The target is a DUF4412 domain-containing protein from Bacteroidota.

Target sequence: MHIKSLIVFPLLILGISARADSPVKNKSYLVTKTNDTIYGRIKVNYLVGGSKLITADTSYRLDPNTYTTYYNANNKMLYRSKVLPGFMPKDLAKKMSIPEKASWLKCIEDGKIKLYEYKSYTFGKQMDNALDVTSAIASIVVTEGIPNTEYTSWFIEKDSSQLASIKYNNVVSAGSKTRKERKALLKDMLADNDQVSQNYHQTKSFTFKVIKTLVHDYNNSKS

Starting minibinder sequence: GDKEIIKKARALAKKGTVDSYAEALDLLANNDLYPDAVQIIDKFAEHSPLSRKEKRKFLEKLKKKVKDKLIRKKINWILELLFGPDAD

Predicted starting complex, target first:
Amino acid sequence: MHIKSLIVFPLLILGISARADSPVKNKSYLVTKTNDTIYGRIKVNYLVGGSKLITADTSYRLDPNTYTTYYNANNKMLYRSKVLPGFMPKDLAKKMSIPEKASWLKCIEDGKIKLYEYKSYTFGKQMDNALDVTSAIASIVVTEGIPNTEYTSWFIEKDSSQLASIKYNNVVSAGSKTRKERKALLKDMLADNDQVSQNYHQTKSFTFKVIKTLVHDYNNSKS
Amino acid sequence: GDKEIIKKARALAKKGTVDSYAEALDLLANNDLYPDAVQIIDKFAEHSPLSRKEKRKFLEKLKKKVKDKLIRKKINWILELLFGPDAD
């Protein structure tokens, strides 16, 4: 082995690796059920609904039944795997052959109170909501000539509490709780923060924006 | 097969009467096609041009006409959610 060849070879490898592995790039990642982190880049599959994390060696399907968390560096959003609260009677859900499956929820407020966003569609099965893209490919799925309308549902938890539906804009994704029950739930979650509780008490509306603002203020306020 | 039954049920629902909806829903339920039955009910609740009062009245009559117990439970769930004392 020539000493010149060995010196050139390591320098070439280091130079290539340094350019390829820029230390300042944000990377996407997956978290396993054993709390291991796998770094890579996300390849989105808009038409089939199956996004993947790509590494140098292999790819990993973004499967909420296999992994607990993923981070998408492209949109800088964290997603957590959660089993959604049921919308319909359990005996009807069984007849629909709906297994108890996890879904990816986009974390829109993170802290002691966590606020999650889930998107669903009028006529199809649940599409992968890992996408946050302007192309809105999910709206292209058309059944019987009727547009596949996108609906938004928000879920909330405090610490490790049971995930609950807090806000939605349609019957299809509605949870079992009434507006009164959802307002009471939020009141109880804010109760240990006097300023945020007072602000909530003075608020007449129960919109997506109001809920997000109150949760944000709770998570970022001094306790 | 199932595709033909679904097409028939959707054609019945398109007629827009309580009787035609009840026939469509029971046809689907009798063939164990509950996802397609739920889709018909949800589409009515979200997209029917009927007024709020007319939707309530339609769903109340539909609940009485549908024979399948699970579909009646679904209709009652929607009635409580949309028109019950604690509705949004």

All structures and outcomes here come from computation, not from measurement.

## Leucine 81 to arginine

The binder's Leu81, in helix 5, only grazes target Tyr168, Ala174, Gly175 and Lys177. Set against the starting sequence, the arginine variant is predicted to bind far better, and it becomes the parent sequence for further replacements. Arg81 hydrogen-bonds to the backbone of target Gly175 and Ser176. The likely advantage is that arginine can donate hydrogen bonds to this loop, which a leucine side chain cannot do.

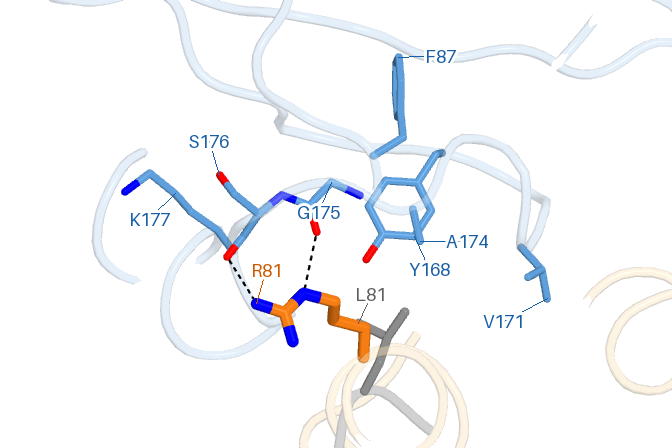
Leucine 81 to arginine, with the old side chain gray, the new one orange and target residues, including Gly175 and Ser176, blue. Each close-up shows one of several predicted models, with close polar atoms joined by dashes; only those that persist from model to model count as bonds in the text.

## Tyrosine 34 to threonine

Tyr34, in binder helix 3, lies against target Leu92, Lys95 and Met96. The threonine variant loses heavily to the parent sequence on predicted affinity and is dropped. It cannot be placed reliably on the target, so its contacts are unknown. A short, branched side chain may simply cover too little of this target helix.

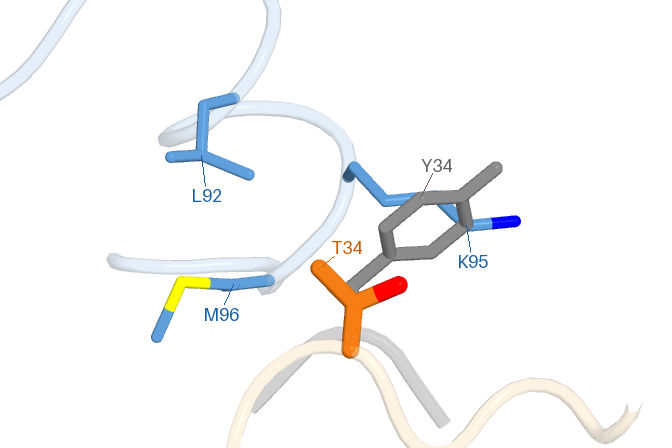
Tyrosine 34 to threonine, with target Leu92, Lys95 and Met96.

## Aspartate 36 to glycine

The binder's Asp36, in helix 3, has no consistent contact with the target. Replacing it with glycine is predicted to make little difference to binding, so aspartate stays. Gly36 finds no partner either, which probably explains the tolerance.

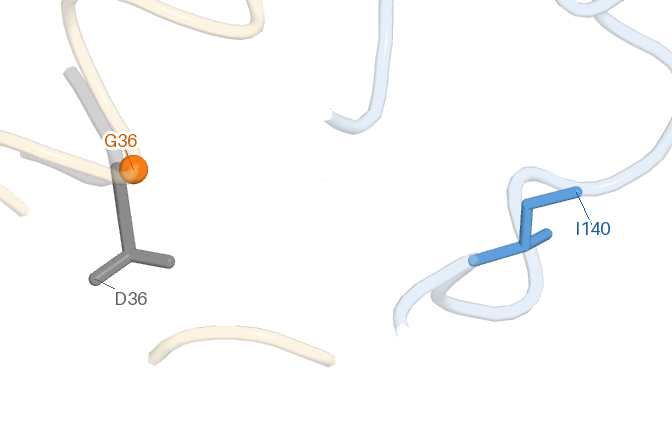
Aspartate 36 to glycine, with target Ile140.

## Leucine 82 to glycine

Leu82, in the loop after binder helix 5, rests on target Val171. When you put glycine here, predicted affinity rises, and the replacement joins the parent sequence. Gly82 only brushes Val171, but binder helix 3 changes its contacts: Glu46 gains packing on target Val171 and Val172, Asp42 moves from Val171 to Val172, and Ala45 loses its packing on Val171. Removing bulk may let these valines settle more comfortably.

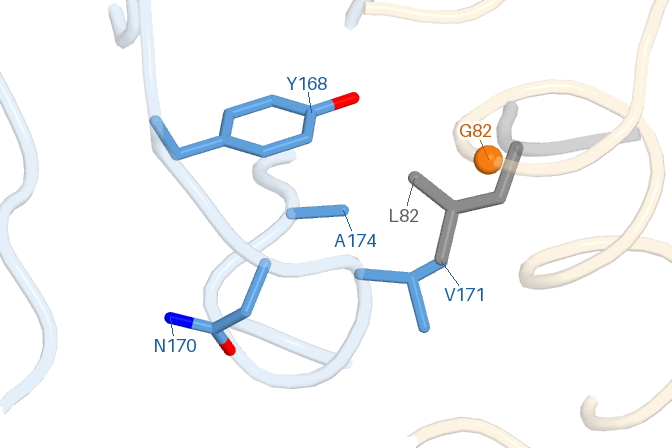
Leucine 82 to glycine, with target Tyr168, Asn170, Val171 and Ala174.

## Lysine 74 to phenylalanine

Lys74, in binder helix 5, leans on target Leu92. The calculations indicate that phenylalanine here disfavors complex formation, so lysine stays. The ring reaches target Met88 as well as Leu92, but binder Tyr34 leaves target Met96, binder Glu46 loses packing on target Val172, and binder His47 loses its hydrogen bond to target Tyr151. These losses seem to outweigh the local gain.

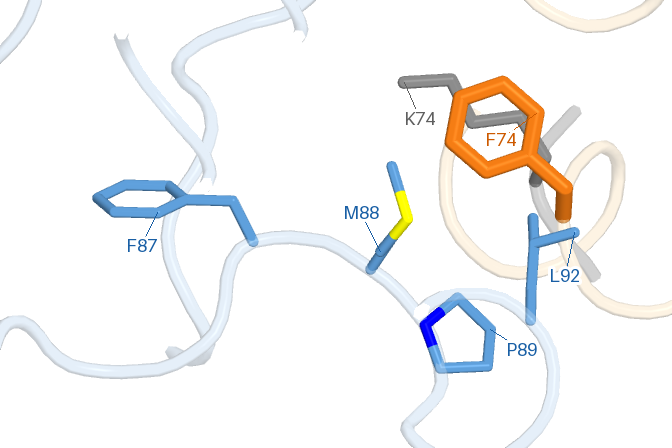
Lysine 74 to phenylalanine, with target Met88 and Leu92.

## Histidine 47 to arginine

His47, in binder helix 3, touches target Ile146 and hydrogen-bonds to target Tyr151. Compared with the parent sequence, the arginine variant is indistinguishable in predicted binding and is not kept. Arg47 only skims target Thr149, while binder Lys43 and Glu46 lose contacts with target Ile146 and Val171, respectively. The contacts do not explain why this costs so little.

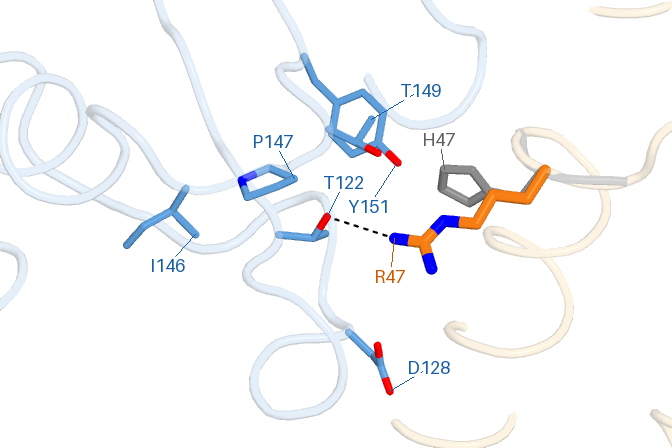
Histidine 47 to arginine, with target Ile146, Thr149 and Tyr151.

## Histidine 47 to tyrosine

The same histidine, beside target Ile146 and Tyr151, now becomes tyrosine. This variant ties with the parent sequence on predicted affinity, so histidine stays. Tyr47 keeps those contacts and adds a hydrogen bond to target Thr122, while binder Glu46 and Asp88 lose packing on target Val171 and Lys167, respectively. Together with the arginine result, this suggests that position 47 is permissive.

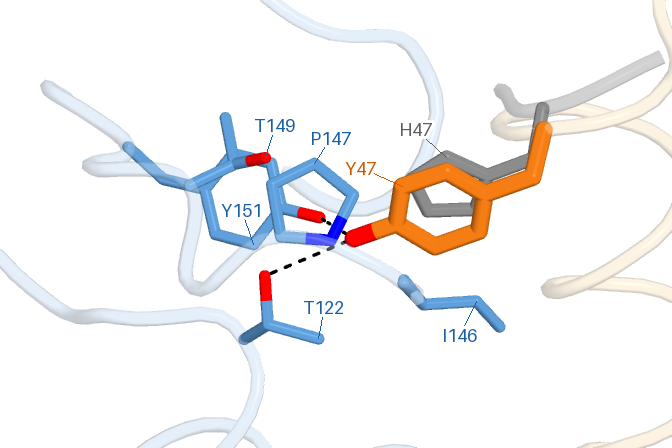
Histidine 47 to tyrosine, with target Thr122, Ile146 and Tyr151.

## Lysine 43 to tryptophan

Lys43, in binder helix 3, forms a salt bridge with target Glu144 and lies against target Ile146. Tryptophan is expected to leave binding about the same and is not adopted. It keeps the Ile146 contact without the salt bridge. That charge pair may be worth little, as is common when water competes for both partners.

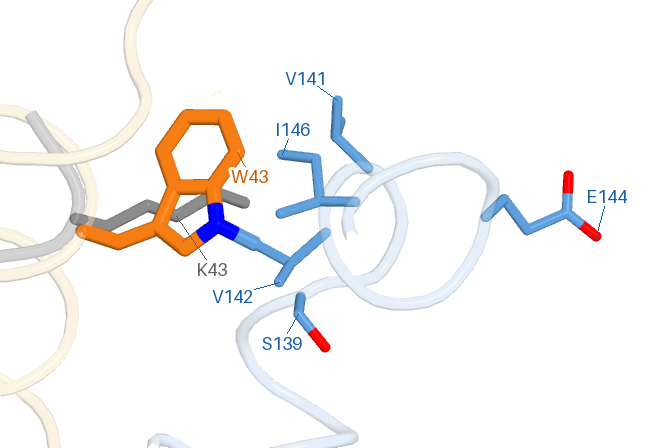
Lysine 43 to tryptophan, with target Glu144 and Ile146.

## Aspartate 86 to glutamate

Asp86, in the binder's terminal loop, makes a glancing contact with target Arg179. When you lengthen it to glutamate, predicted affinity holds, and the parent sequence is unchanged. Glu86 approaches target Arg179, Lys180 and Lys183, apparently too loosely to help. Elsewhere, some packing on target Val171 and a hydrogen bond to target Ala174 disappear without evident cost.

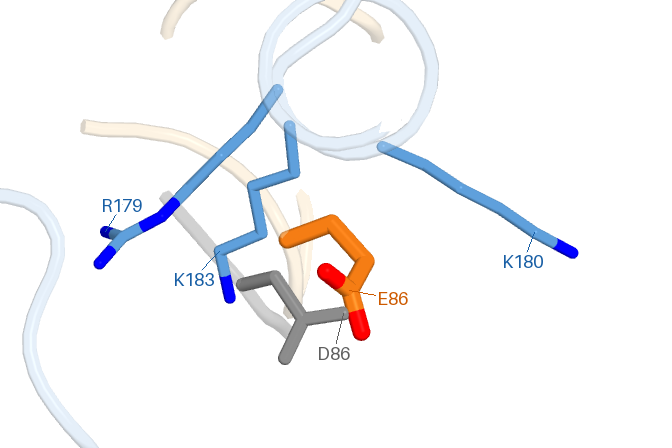
Aspartate 86 to glutamate, with target Arg179, Lys180 and Lys183.

## Glycine 84 to glutamate

Gly84, in the same binder loop, has no lasting target contact. The calculations indicate that glutamate here favors complex formation, and it enters the parent sequence. Glu84 lies along target Lys167 and forms salt bridges with it and with target Arg179 and Arg182. Binder Pro85 now meets Arg179, and binder Asp86 bonds to Lys167. A well-placed negative charge probably anchors the loop on this positive patch, outweighing contacts lost by binder Lys43, His47 and Ile78.

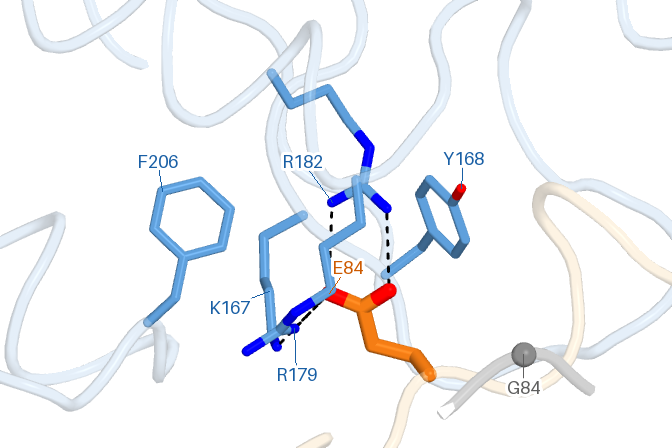
Glycine 84 to glutamate, with the old binder laid onto the new pose beside target Lys167, Arg179 and Arg182.

## Proline 35 to leucine

Pro35, in binder helix 3, sits against target Met96. Set against the parent sequence, the leucine variant shows much the same predicted binding and is not kept. Leu35 also meets Met96, so either nonpolar side chain seems adequate. Binder Ala45 and Ile78 gain packing on target Val171, and binder His47 regains its bond to target Tyr151, without clear benefit.

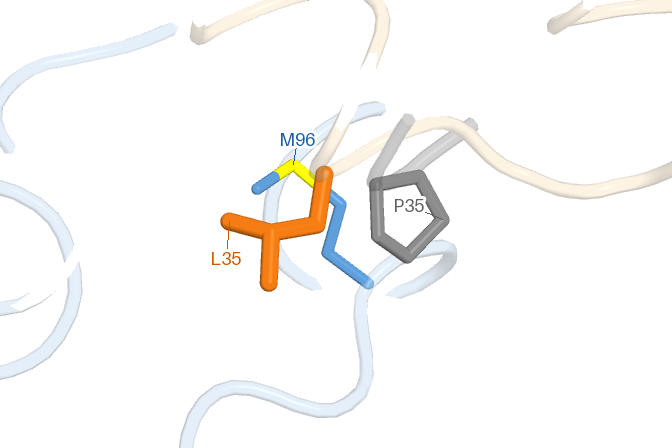
Proline 35 to leucine, with target Met96.

## Valine 38 to leucine

Val38, in binder helix 3, nestles against target Leu92 and Met96. The leucine variant loses to the parent sequence on predicted affinity, so valine stays. Leu38 keeps those partners and adds target Met88, while binder Glu84 gains target Tyr168. The contacts do not explain the loss, though the larger side chain may fit with some strain.

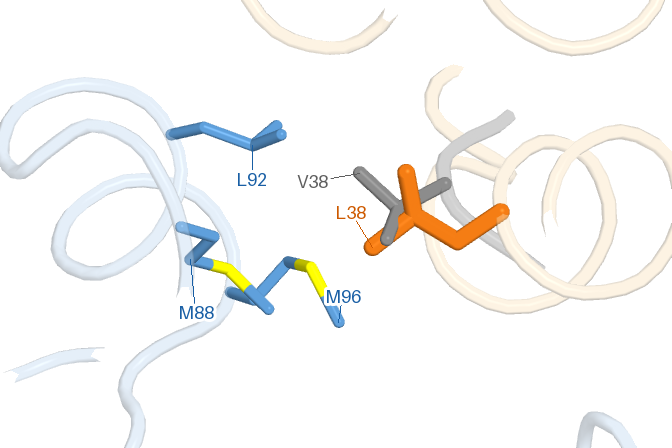
Valine 38 to leucine, with target Met88, Leu92 and Met96.

## Tryptophan 77 to leucine

Trp77, in binder helix 5, fits among target Phe87, Met88, Pro89, Gly175 and Ser176, and hydrogen-bonds to the Phe87 backbone. Leucine is predicted to impair binding severely and is rejected. Leu77 makes only faint contacts in this site. It probably lacks the breadth to span the target loops, and its side chain cannot donate a hydrogen bond.

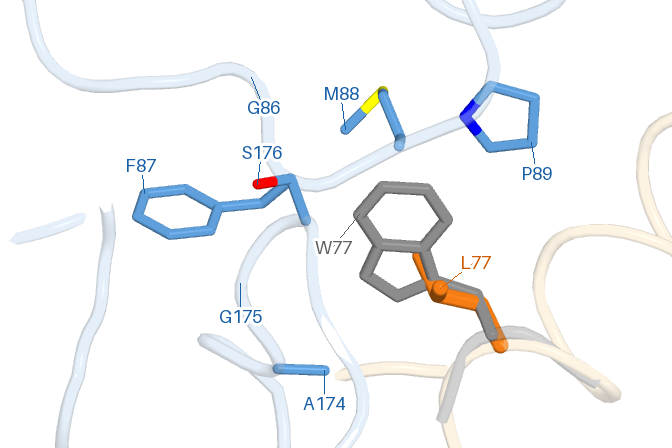
Tryptophan 77 to leucine, with target Phe87, Met88, Pro89, Gly175 and Ser176.

## Tryptophan 77 to proline

The same tryptophan, bridging the target loops around Phe87 and Gly175, now becomes proline. With proline in the binder, predicted affinity falls steeply, so tryptophan stays. Pro77 merely grazes target Ala174, and contacts change at binder Leu70, Arg81 and Asp86. Proline may disturb the helix, but leucine also fares badly, so loss of the indole ring is the likely shared cause.

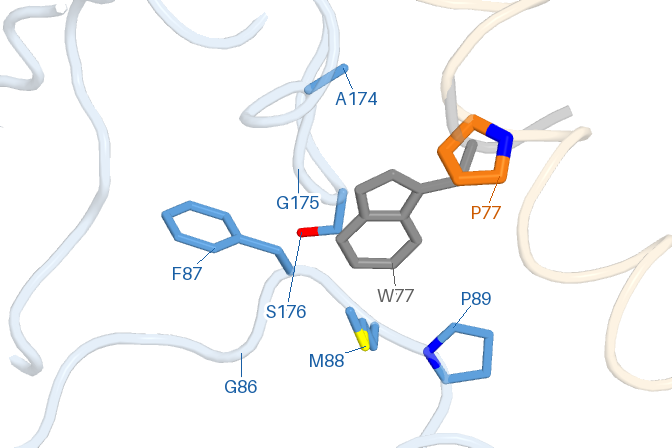
Tryptophan 77 to proline, with target Phe87, Pro89, Ala174 and Gly175.

## Alanine 45 to isoleucine

Ala45, in binder helix 3, just reaches target Val171 and Val172. The calculations indicate that isoleucine is neutral toward complex formation, and it is not carried forward. Ile45 presses on these valines, but binder Glu46 loses its packing on target Asn170 and Val171 and its hydrogen bond to the Val171 backbone. The gain and losses may cancel.

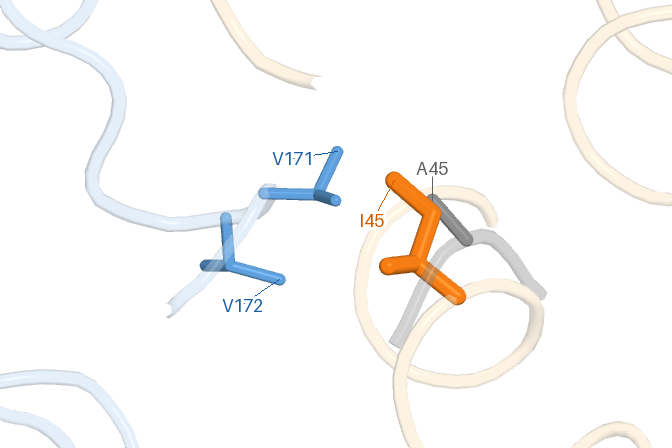
Alanine 45 to isoleucine, with target Val171 and Val172.

## Tyrosine 34 to glutamine

The binder's Tyr34, still covering target Leu92, Lys95 and Met96, becomes glutamine. Compared with the parent sequence, this variant has inferior predicted binding and is dropped. Gln34 reaches the same residues, and binder Glu84 gains target Tyr168. Since threonine also does poorly, the broad aromatic face of tyrosine probably suits this largely nonpolar surface better than smaller polar groups do.

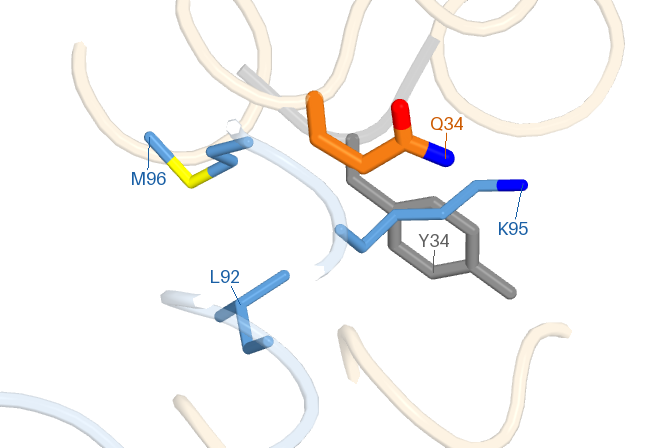
Tyrosine 34 to glutamine, with target Leu92, Lys95 and Met96.

## Isoleucine 78 to lysine

Ile78, in binder helix 5, is only lightly in contact with target Val171. The lysine variant loses by a wide margin on predicted affinity, so the parent sequence stands. Lys78 hydrogen-bonds to the Val171 backbone. Some contacts form elsewhere, while others break, including binder Val38 with target Leu92 and binder Glu46 with the target Val172 backbone. A charge in nonpolar surroundings may cost more than the new bonds repay.

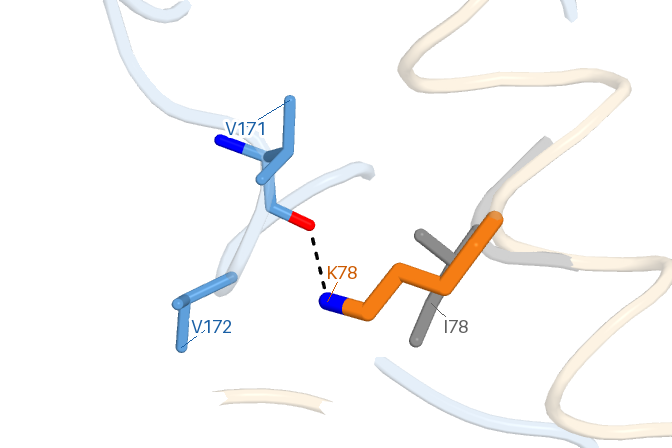
Isoleucine 78 to lysine, with target Val171 and Val172.

## Aspartate 32 to glutamine

Asp32, in the loop before binder helix 3, forms a salt bridge with target Lys95. Glutamine is predicted to impair binding and is not kept. Gln32 finds no stable partner, and the binder shifts: its Tyr34 leaves target Leu92 and Lys95, and its Pro35 moves from target Met96 to Ile98 and Pro99. The salt bridge likely helps hold this edge in register.

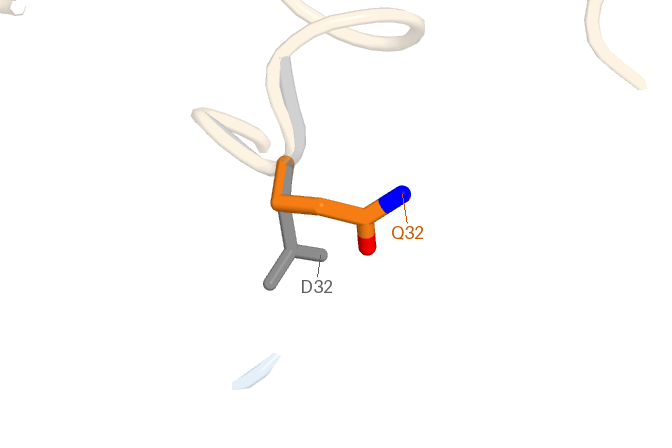
Aspartate 32 to glutamine, with the old binder laid onto the new pose.

## What the predictions favor

The best design combines leucine 81 to arginine, leucine 82 to glycine and glycine 84 to glutamate. Its interface is confidently modelled, and it is predicted to bind far better than the starting sequence.

Final sequence: GDKEIIKKARALAKKGTVDSYAEALDLLANNDLYPDAVQIIDKFAEHSPLSRKEKRKFLEKLKKKVKDKLIRKKINWILERGFEPDAD

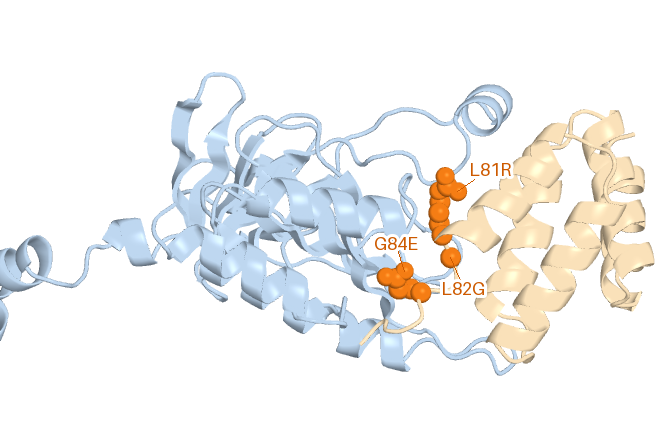
The whole final complex, with the target pale blue, the binder pale orange and side chains that differ from the start as orange spheres.

Against the target helix bearing Leu92, Lys95 and Met96, the predictions favor an aromatic ring at binder position 34, a compact valine at 38 and a negative charge at 32. For the target loops around Phe87 and Ser176, they favor tryptophan at 77 and arginine at 81, both able to hydrogen-bond to backbone. In the binder's terminal loop, they favor glycine at 82, beside target Val171, and glutamate at 84, facing target Lys167, Arg179 and Arg182.

Binder positions 35, 36, 43, 45, 47 and 86 tolerate the replacements tried but gain nothing clear from them. The predictions argue against removing the rings at 34 and 77, neutralizing 32, or placing leucine at 38, phenylalanine at 74 or lysine at 78. Those last replacements all add a local contact yet lower predicted affinity, so a new contact has to be judged along with the rest of the interface.